# A nanobody against a glucitol/sorbitol transporter subunit

The target was subunit IIA of a PTS glucitol/sorbitol transporter from Bacillales, possibly a single domain of it. Its site combined strands, helices and loops, with hydrophobic side chains alongside several acidic ones.

Target sequence: MKSIVTQIGEMALQFEDERVIVFFGPKAPKELRDISIIHESEVAFDGTLLQPNHHLLFGDQVYNITLVGTEAASNFAELGHISVYFSEPPVEILPGAVYVQPYRWPKLELGMTIEIR

Starting nanobody: QLQLVESGGGLVQAGGSLRLSCTASGRAIYMGWFRQGPGKEREFVASIFVVSGSTYYADSVKGRFTISRDNAKNTLYLQMNSLKSEDTAVYYCAKSNALDIKTPYLTESYVNVWGKGTRVTVSS

Here is the predicted structure of the unmutated complex.
């Protein structure tokens, strides 16, 4: 699964202390775009690779997926939507969450490739 | 690591008003108020989507309660007017940095951080 960053919401990267970045496809509701990284794919979004021990890549920045919420795969397939946490997962995670390591805050920019493998 | 501190609870006569405050650390996508009355489950009262300011209310409080937020102070308010005895509860501030794309408001399953609660007692 591969997509490209096409927009970066004004507040999308302002949640570093909260350790979360929100991703949305091009169908994102207008009010959610300000907090989201908008990405687009030439093919339909496919959430089946969102699994523990698979990888999420922002350009060359590699993250291991540690835990996935119960609705993350379906939200991603339908709308390109996930909330990615750069932190240790709590005992119970939110349904739309994807936890990754390392916890290093990523660099994200327009035209950057997003990949799940 | 994130903290929510409520204030403004107390004893008030039916028909009266109270204003609850909740001071938050950190950022939120949603903030809201829940309440738990005696012997009851915790229930949704009101929420605000921080970015747009869109608000949602439980049917039982529509027209009587107003949720608002001061962005500069990172403070959430609940103005409670025309209070009734059934409004007696511990009121909890809540926040989330997650989206539930199936609902336009903060649901309990999406709350990341709860406050300790502030008691409101409405006497007749």
């Amino acid at each position: 699964m591969k997509s490209i960053v096409t927009q970066i919401g004004e507040m999308a990267l302002q949640f570093e202390d909260e350790r979360v970045i929100v991703f949305f496809g091009p169908k994102a509701p207008k009010e959610l775009r300000d907090i989201s990284i908008i990405h687009e794919s030439e093919v339909a979004f496919d959430g089946t690779l969102l699994q523990p021990n698979h990888h999420l890549l922002f350009g060359d920045q590699v993250y291991n997926i540690t835990l996935v919420g119960t609705e993350a795969a379906s939200n991603f397939a339908e709308l390109g939507h996930i909330s990615v946490y750069f932190s240790e997962p709590p005992v119970e995670i939110l349904p739309g969450a994807v936890y990754v390591q390392p916890y290093r805050w990523p660099k994200l920019e327009l035209g950057m490739t997003i990949e799940i493998r | 690591q994130l903290q929510l501190v409520e204030s403004g609870g107390g004893l008030v006569q039916a028909g009266g008003s109270l204003r609850l405050s909740c001071t938050a650390s950190g950022r939120a996508i949603y903030m809201g108020w829940f309440r738990q009355g005696p012997g009851k489950e915790r229930e949704f009262v009101a929420s605000i989507f921080v970015v747009s300011g869109s608000t949602y209310y439980a049917d039982s409080v529509k027209g009587r309660f107003t949720i608002s937020r001061d962005n500069a102070k990172n403070t959430l308010y609940l103005q409670m007017n025309s209070l009734k005895s059934e409004d007696t509860a511990v009121y909890y501030c809540a926040k989330s940095n997650a989206l539930d794309i199936k609902t336009p408001y903060l649901t309990e399953s999406y709350v990341n951080v709860w406050g300790k609660g502030t008691r409101v007692t409405v006497s007749s």

All structures and binding effects described here were predicted by computation, not measured. Numbering runs sequentially along each chain and follows no antibody scheme. Each step made replacements in the best design so far, and residues belong to the nanobody unless identified as the target's.

## CDR3 and the target's strands

The first step combined S96K and L99N. S96 had no consistent partner, while L99 lay against target L32, I35 and H81. As modeled, the pair appeared to impair binding, and the starting design was retained. No reliable pose emerged. A polar amide may have suited the largely hydrophobic surroundings of position 99 poorly, though the lysine could also have contributed.

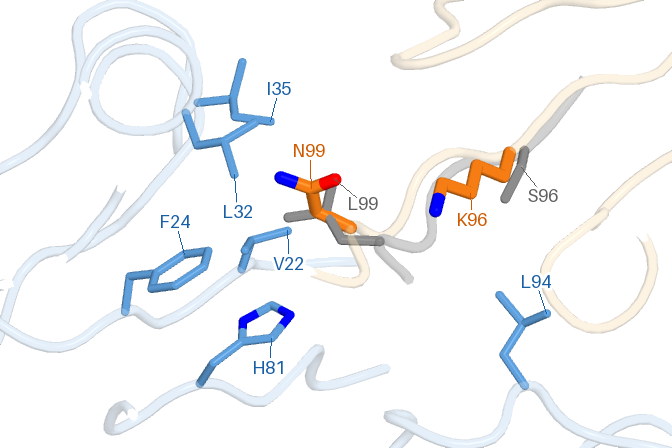
L99N and S96K near target L32, I35, H81 and L94, with old side chains gray, new ones orange and target residues blue. These views use one predicted model apiece and draw its polar contacts as dashes; the text counts only contacts that most of the models share.

Next came N112E, at an asparagine that only grazed target Y85 and L94. The replacement seemed to help predicted binding greatly and was carried forward. The glutamate rested against both residues and hydrogen-bonded to Y85, probably thanks to its longer reach. Y110 also gained a hydrogen bond to the backbone of target G96, while N97 lost contact with target E18.

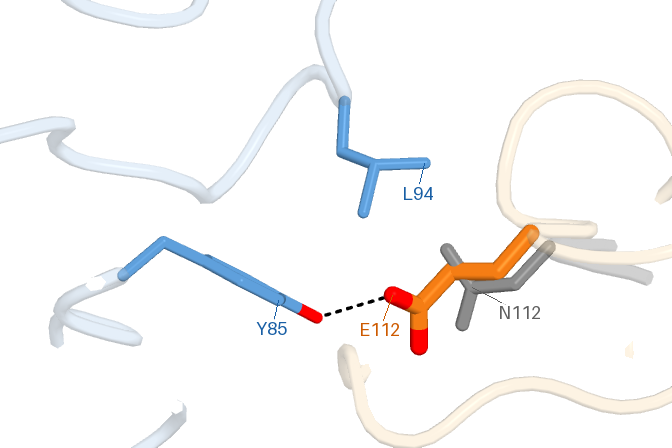
N112E beside target Y85 and L94.

S109I and E112L changed a serine that brushed target L94 and P95, along with the glutamate bonded to target Y85. This variant was expected to bind far less avidly than the best design so far and was dropped. It could not be placed with confidence. Leucine cannot make the glutamate's hydrogen bond, which is a plausible cause, although added bulk at 109 may also have mattered.

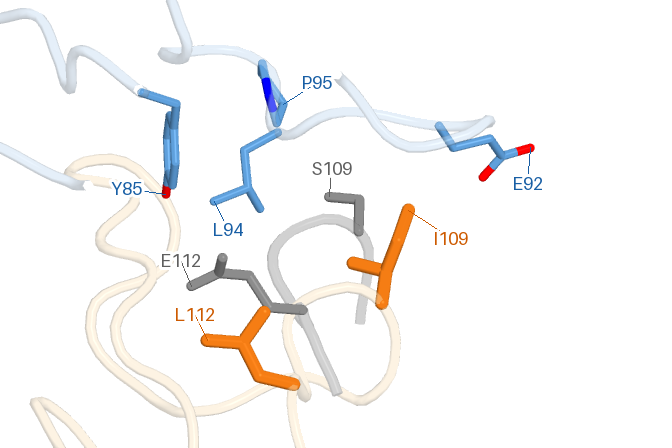
E112L and S109I with target Y85, E92, L94 and P95.

## CDR2, CDR3 and the hydrophobic center

F49L and I101L were tried together. F49 sat against target E31 and L32, and I101 against target F24, N75, L79 and H81. In the model, the pair appeared to enhance binding, and both were kept. L49 held the same partners, whereas L101 lost target L79. V51 gained contact with target I35 and L99 with target F24, while Y110 lost its bond to target G96. The loops may have settled more closely onto the hydrophobic surface, but neither replacement can take the credit alone.

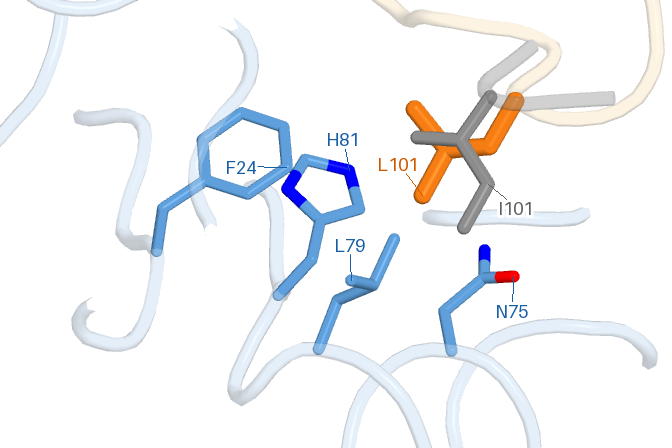
I101L among target F24, N75, L79 and H81.

V51L and E112Y replaced a valine touching target M11 and I35 and the glutamate engaging target Y85 and L94. The combination seemed to hurt predicted binding badly and was set aside. Without a dependable pose, I could only suspect that the larger side chains fitted poorly or that the glutamate's hydrogen bond was missed.

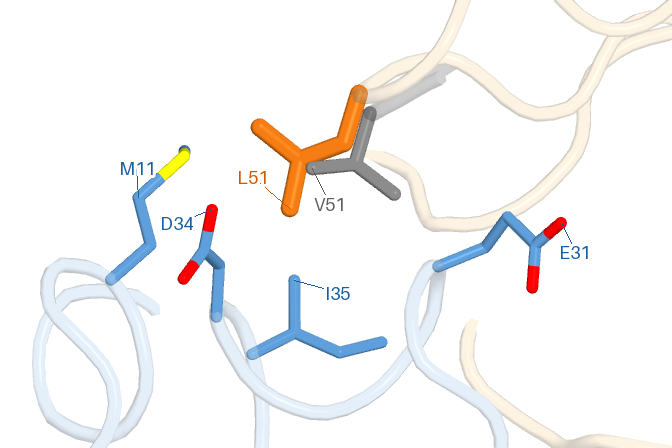
V51L near target M11, E31, D34 and I35.

The next step made L99I and L101I, returning 101 to its starting residue. L99 then contacted target F24 and L32, and L101 contacted target F24, N75 and H81. The variant was predicted to bind more avidly and became the best design so far. I99 added target V22 and H81, and I101 recovered target L79. Isoleucine branches closer to the backbone than leucine, and that shape probably fitted better at one or both positions.

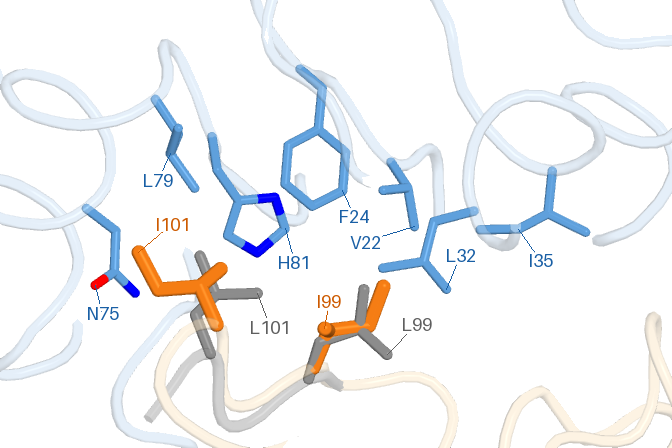
L99I and L101I with target V22, F24, L32, L79 and H81.

L49D and A98V altered the leucine lying on target E31 and L32 and the alanine on target L94. When modeled, they appeared to impair binding severely, and neither was kept. V98 touched target Y85, L94 and G96, but D49 scarcely reached target E31, and both S52 and S54 lost their hydrogen bonds to that glutamate. Putting a carboxylate beside an acidic residue was the likelier problem, though crowding by the valine remained possible.

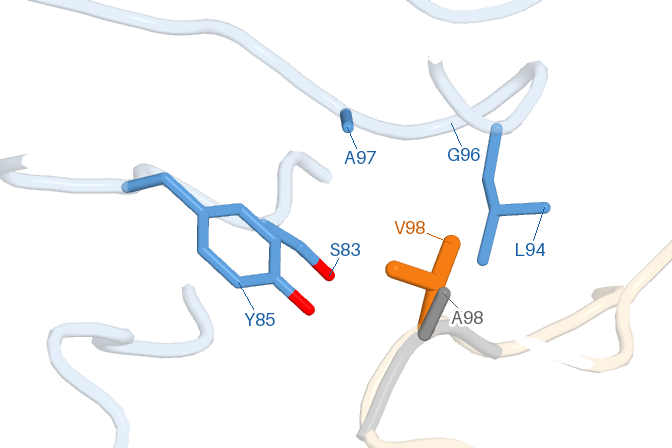
A98V beside target S83, Y85, L94 and G96.

I29P, in CDR1, was paired with A98K. I29 leaned on target F15 and I35, and A98 on target L94. These replacements seemed to do great harm to computed binding and were discarded. The pose was too uncertain to interpret. Proline might have distorted CDR1, and a long, charged lysine might have found no room where alanine had been.

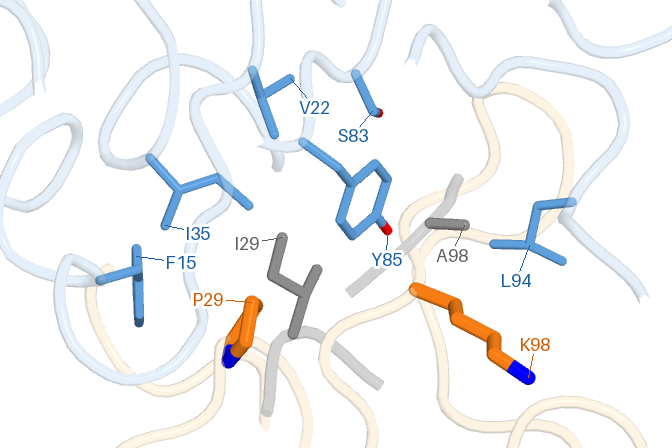
A98K and I29P with target F15, I35, Y85 and L94.

I99V and I101K changed the two isoleucines that shared target F24 and H81, with I99 also reaching target V22 and L32, and I101 target N75 and L79. The variant was expected to bind much less avidly and was not pursued. V99 lost target V22, despite gaining a backbone hydrogen bond to target H81. K101 formed a salt bridge with target E78 but left F24 and H81. The new polar interactions apparently did not repay the lost packing.

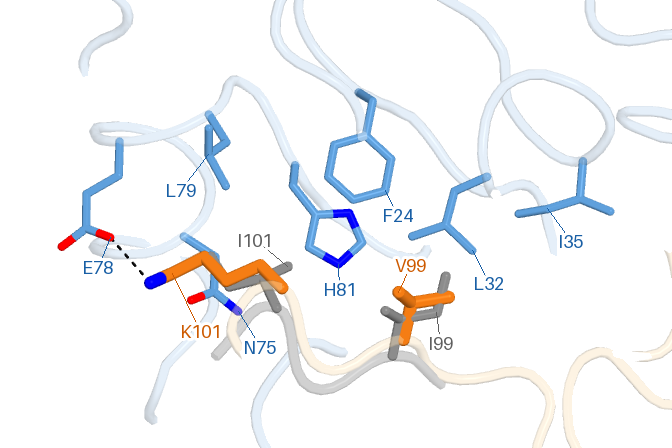
I99V and I101K among target F24, L32, E78, L79 and H81.

I99L was then made alone, at the isoleucine nestled among target V22, F24, L32 and H81. As modeled, it appeared to impair binding, so isoleucine stayed. Leucine kept the other partners but missed V22, although A98 gained a backbone hydrogen bond to target Y85. This step isolated a preference for isoleucine at 99, plausibly because it alone, of the residues tried, was seen to reach target V22.

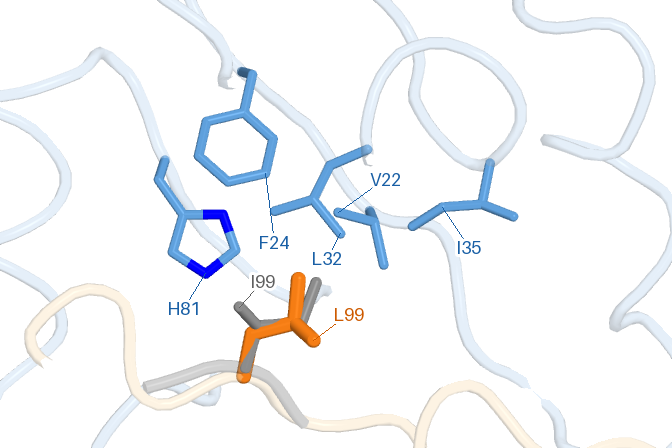
I99L with target V22, F24, L32, I35 and H81.

## The flanks at target Y85 and E31

S109A and E112K revisited the serine skimming target L94 and P95 and the glutamate on target Y85 and L94. The pair seemed to hurt predicted binding greatly and was dropped. Neither new residue maintained contact with the target. Reversing the charge and removing a hydrogen-bond acceptor at 112 may have released this flank, although the alanine's share could not be separated.

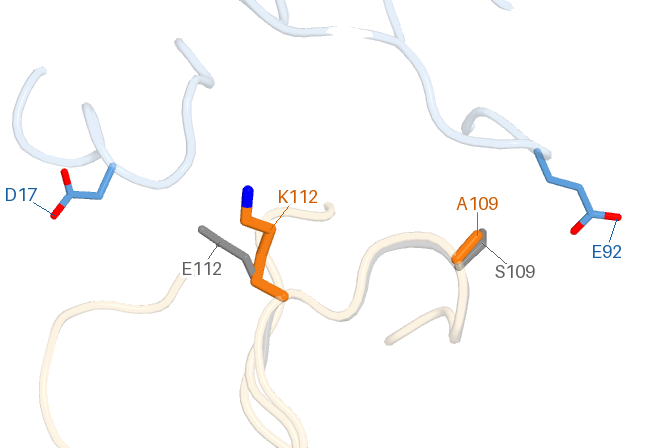
E112K and S109A with target D17 and E92, the old binder superimposed on the new pose.

L49P and S109T replaced the leucine against target E31 and L32 and the serine at the edge of target L94 and P95. By prediction, this variant was likely to bind far less avidly, and the best design so far stood. T109 made the same glancing contacts as serine, but P49 had no lasting partner, and S52 and S54 lost their bonds to target E31. New contacts from Y30 to target L32 and V50 to target M11 suggested a shift around CDR2, perhaps forced by proline.

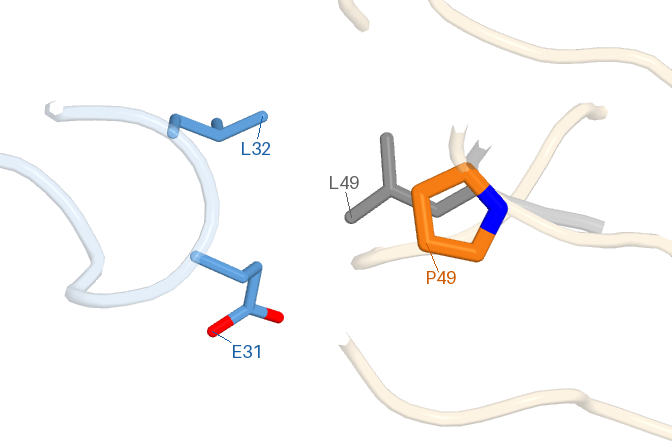
L49P beside target E31 and L32.

E112I changed only the glutamate that lay on target Y85 and L94 and hydrogen-bonded to the tyrosine. In the model, it appeared to impair binding sharply, and glutamate was retained. Isoleucine still touched L94 but lost Y85 altogether, while N97 moved from target V20 to E18. Hydrophobic contact alone thus seemed insufficient here, consistent with a need for an acceptor long enough to reach the tyrosine.

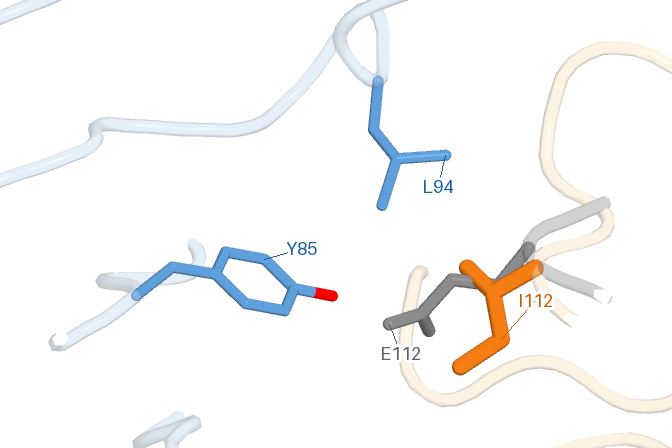
E112I next to target Y85 and L94.

## CDR1 and contacts around the site

G26H and I29M both fell in CDR1, where G26 hardly met target E18 and I29 rested on target F15 and I35. They seemed to hurt computed binding severely and were not kept. Yet H26 hydrogen-bonded to target E18, K95 and N97 also engaged it, and M29 added target V22. R27, however, lost its hydrogen bonds to the backbone of target Q14 and to target E18. Disturbing that arginine may have cost more than the new contacts returned.

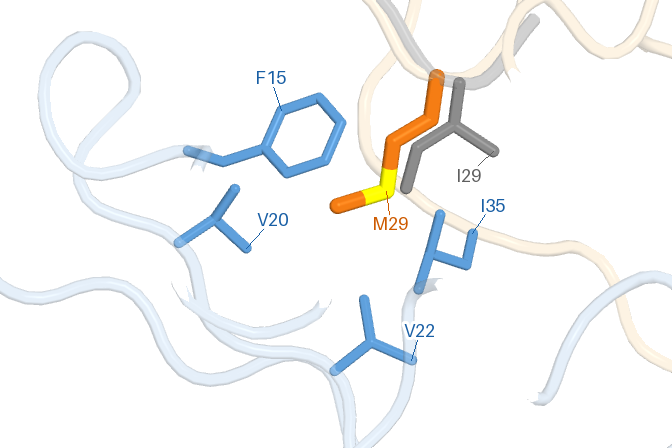
I29M among target F15, V20, V22 and I35.

G53D and I101V involved a glycine with no regular partner and the isoleucine against target F24, N75, L79 and H81. The variant was expected to bind about as well as the best design so far, which stayed unchanged. D53 remained free of the target and V101 kept the same partners, though S52 lost its bond to target E31 and I99 its contact with target F24. Position 101 apparently tolerated a smaller branched side chain, unless the replacements offset each other.

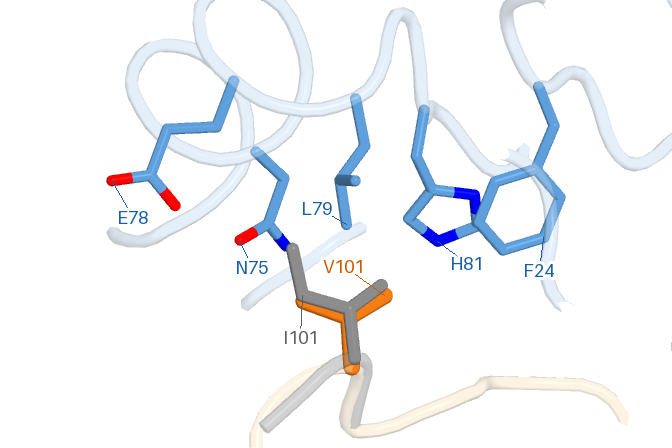
I101V with target F24, N75, L79 and H81.

Y110P replaced the tyrosine lying against target P95. When modeled, it appeared to impair binding greatly and was rejected. The proline only brushed target L94, and the salt bridge from K102 to target E71 disappeared. Aromatic rings pack well against proline, so the replacement probably removed a useful contact, and it may also have reshaped CDR3.

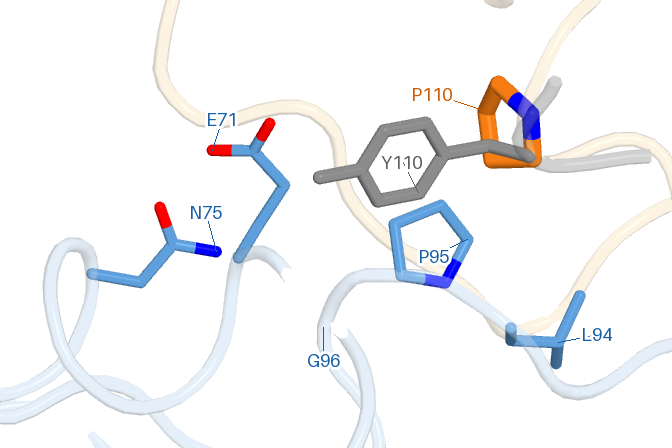
Y110P with target E71, L94, P95 and G96.

R27Q came with Y110R. R27 lay along target Q14, F15 and E18, hydrogen-bonding to Q14, while Y110 covered target P95. The pair seemed to hurt predicted binding badly and was set aside. Q27 kept target F15 and E18 but lost Q14, and R110 merely grazed target L94. E112 stopped packing against target Y85, and D100 approached the like-charged target E71. Either flank, or both, may have been weakened.

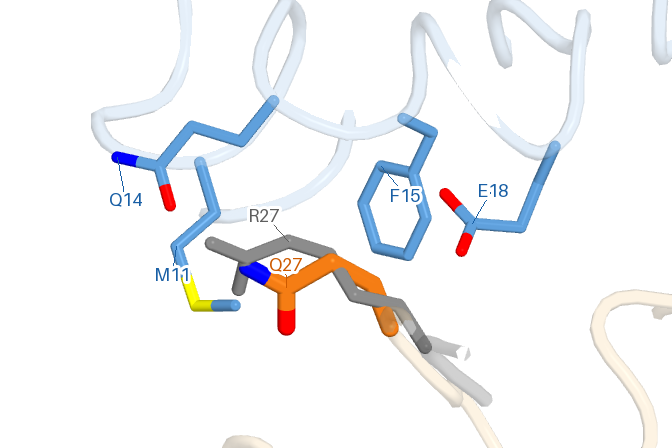
R27Q near target M11, Q14, F15 and E18.

G26Y and V51W put aromatic rings in place of the glycine just touching target E18 and the valine on target I35. The variant was predicted to bind less avidly than the best design so far and was not adopted. Y26 contacted target D17 and E18, and W51 target M11 and I35, while S52 lost its bond to target E31. The contacts did not clearly explain the result, since that bond had also been lost in the neutral G53D and I101V step.

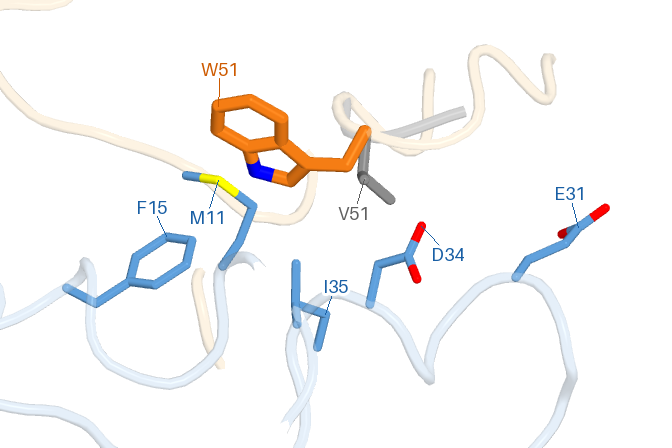
V51W with target M11, F15, E31, D34 and I35.

## The whole interface

The best design overall carried F49L, L99I and N112E. It was predicted to bind far better than the start, and its interface was modeled with confidence.

Final nanobody: QLQLVESGGGLVQAGGSLRLSCTASGRAIYMGWFRQGPGKEREFVASILVVSGSTYYADSVKGRFTISRDNAKNTLYLQMNSLKSEDTAVYYCAKSNAIDIKTPYLTESYVEVWGKGTRVTVSS

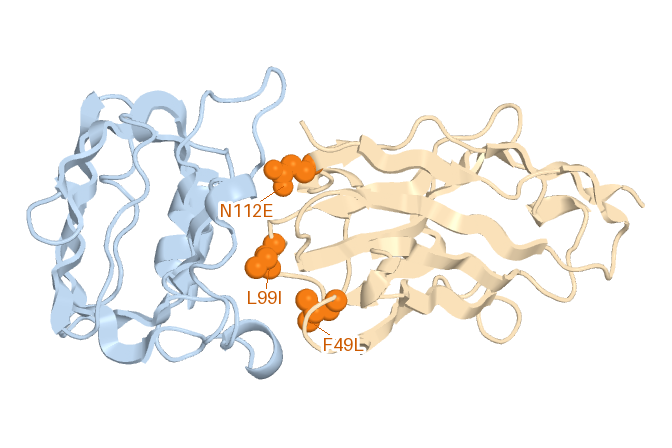
The final complex, with the target pale blue, the nanobody pale orange and the side chains that differ from the start as orange spheres.

The predictions favored branched aliphatic side chains at the center of the interface. Isoleucine did best at 99, against target V22, F24, L32 and H81, while 101 suited isoleucine and apparently accepted valine. At 112 they strongly favored glutamate, hydrogen-bonded to target Y85, and at 110 they preferred tyrosine, lying on target P95, to proline.

Evidence elsewhere came from paired replacements and was less certain. It favored arginine at 27 for target Q14, isoleucine at 29 for target F15 and I35, and a small alanine at 98. Leucine suited 49, beside target L32, with S52 and S54 bonding to target E31.

The predictions argued against polar or charged residues at 49, 99 and 101, proline in the contacting loops, extra bulk at 26, 51 and 98, and giving up the glutamate at 112. They tended to disfavor new contacts that came at the expense of the central packing or the hydrogen bonds flanking it.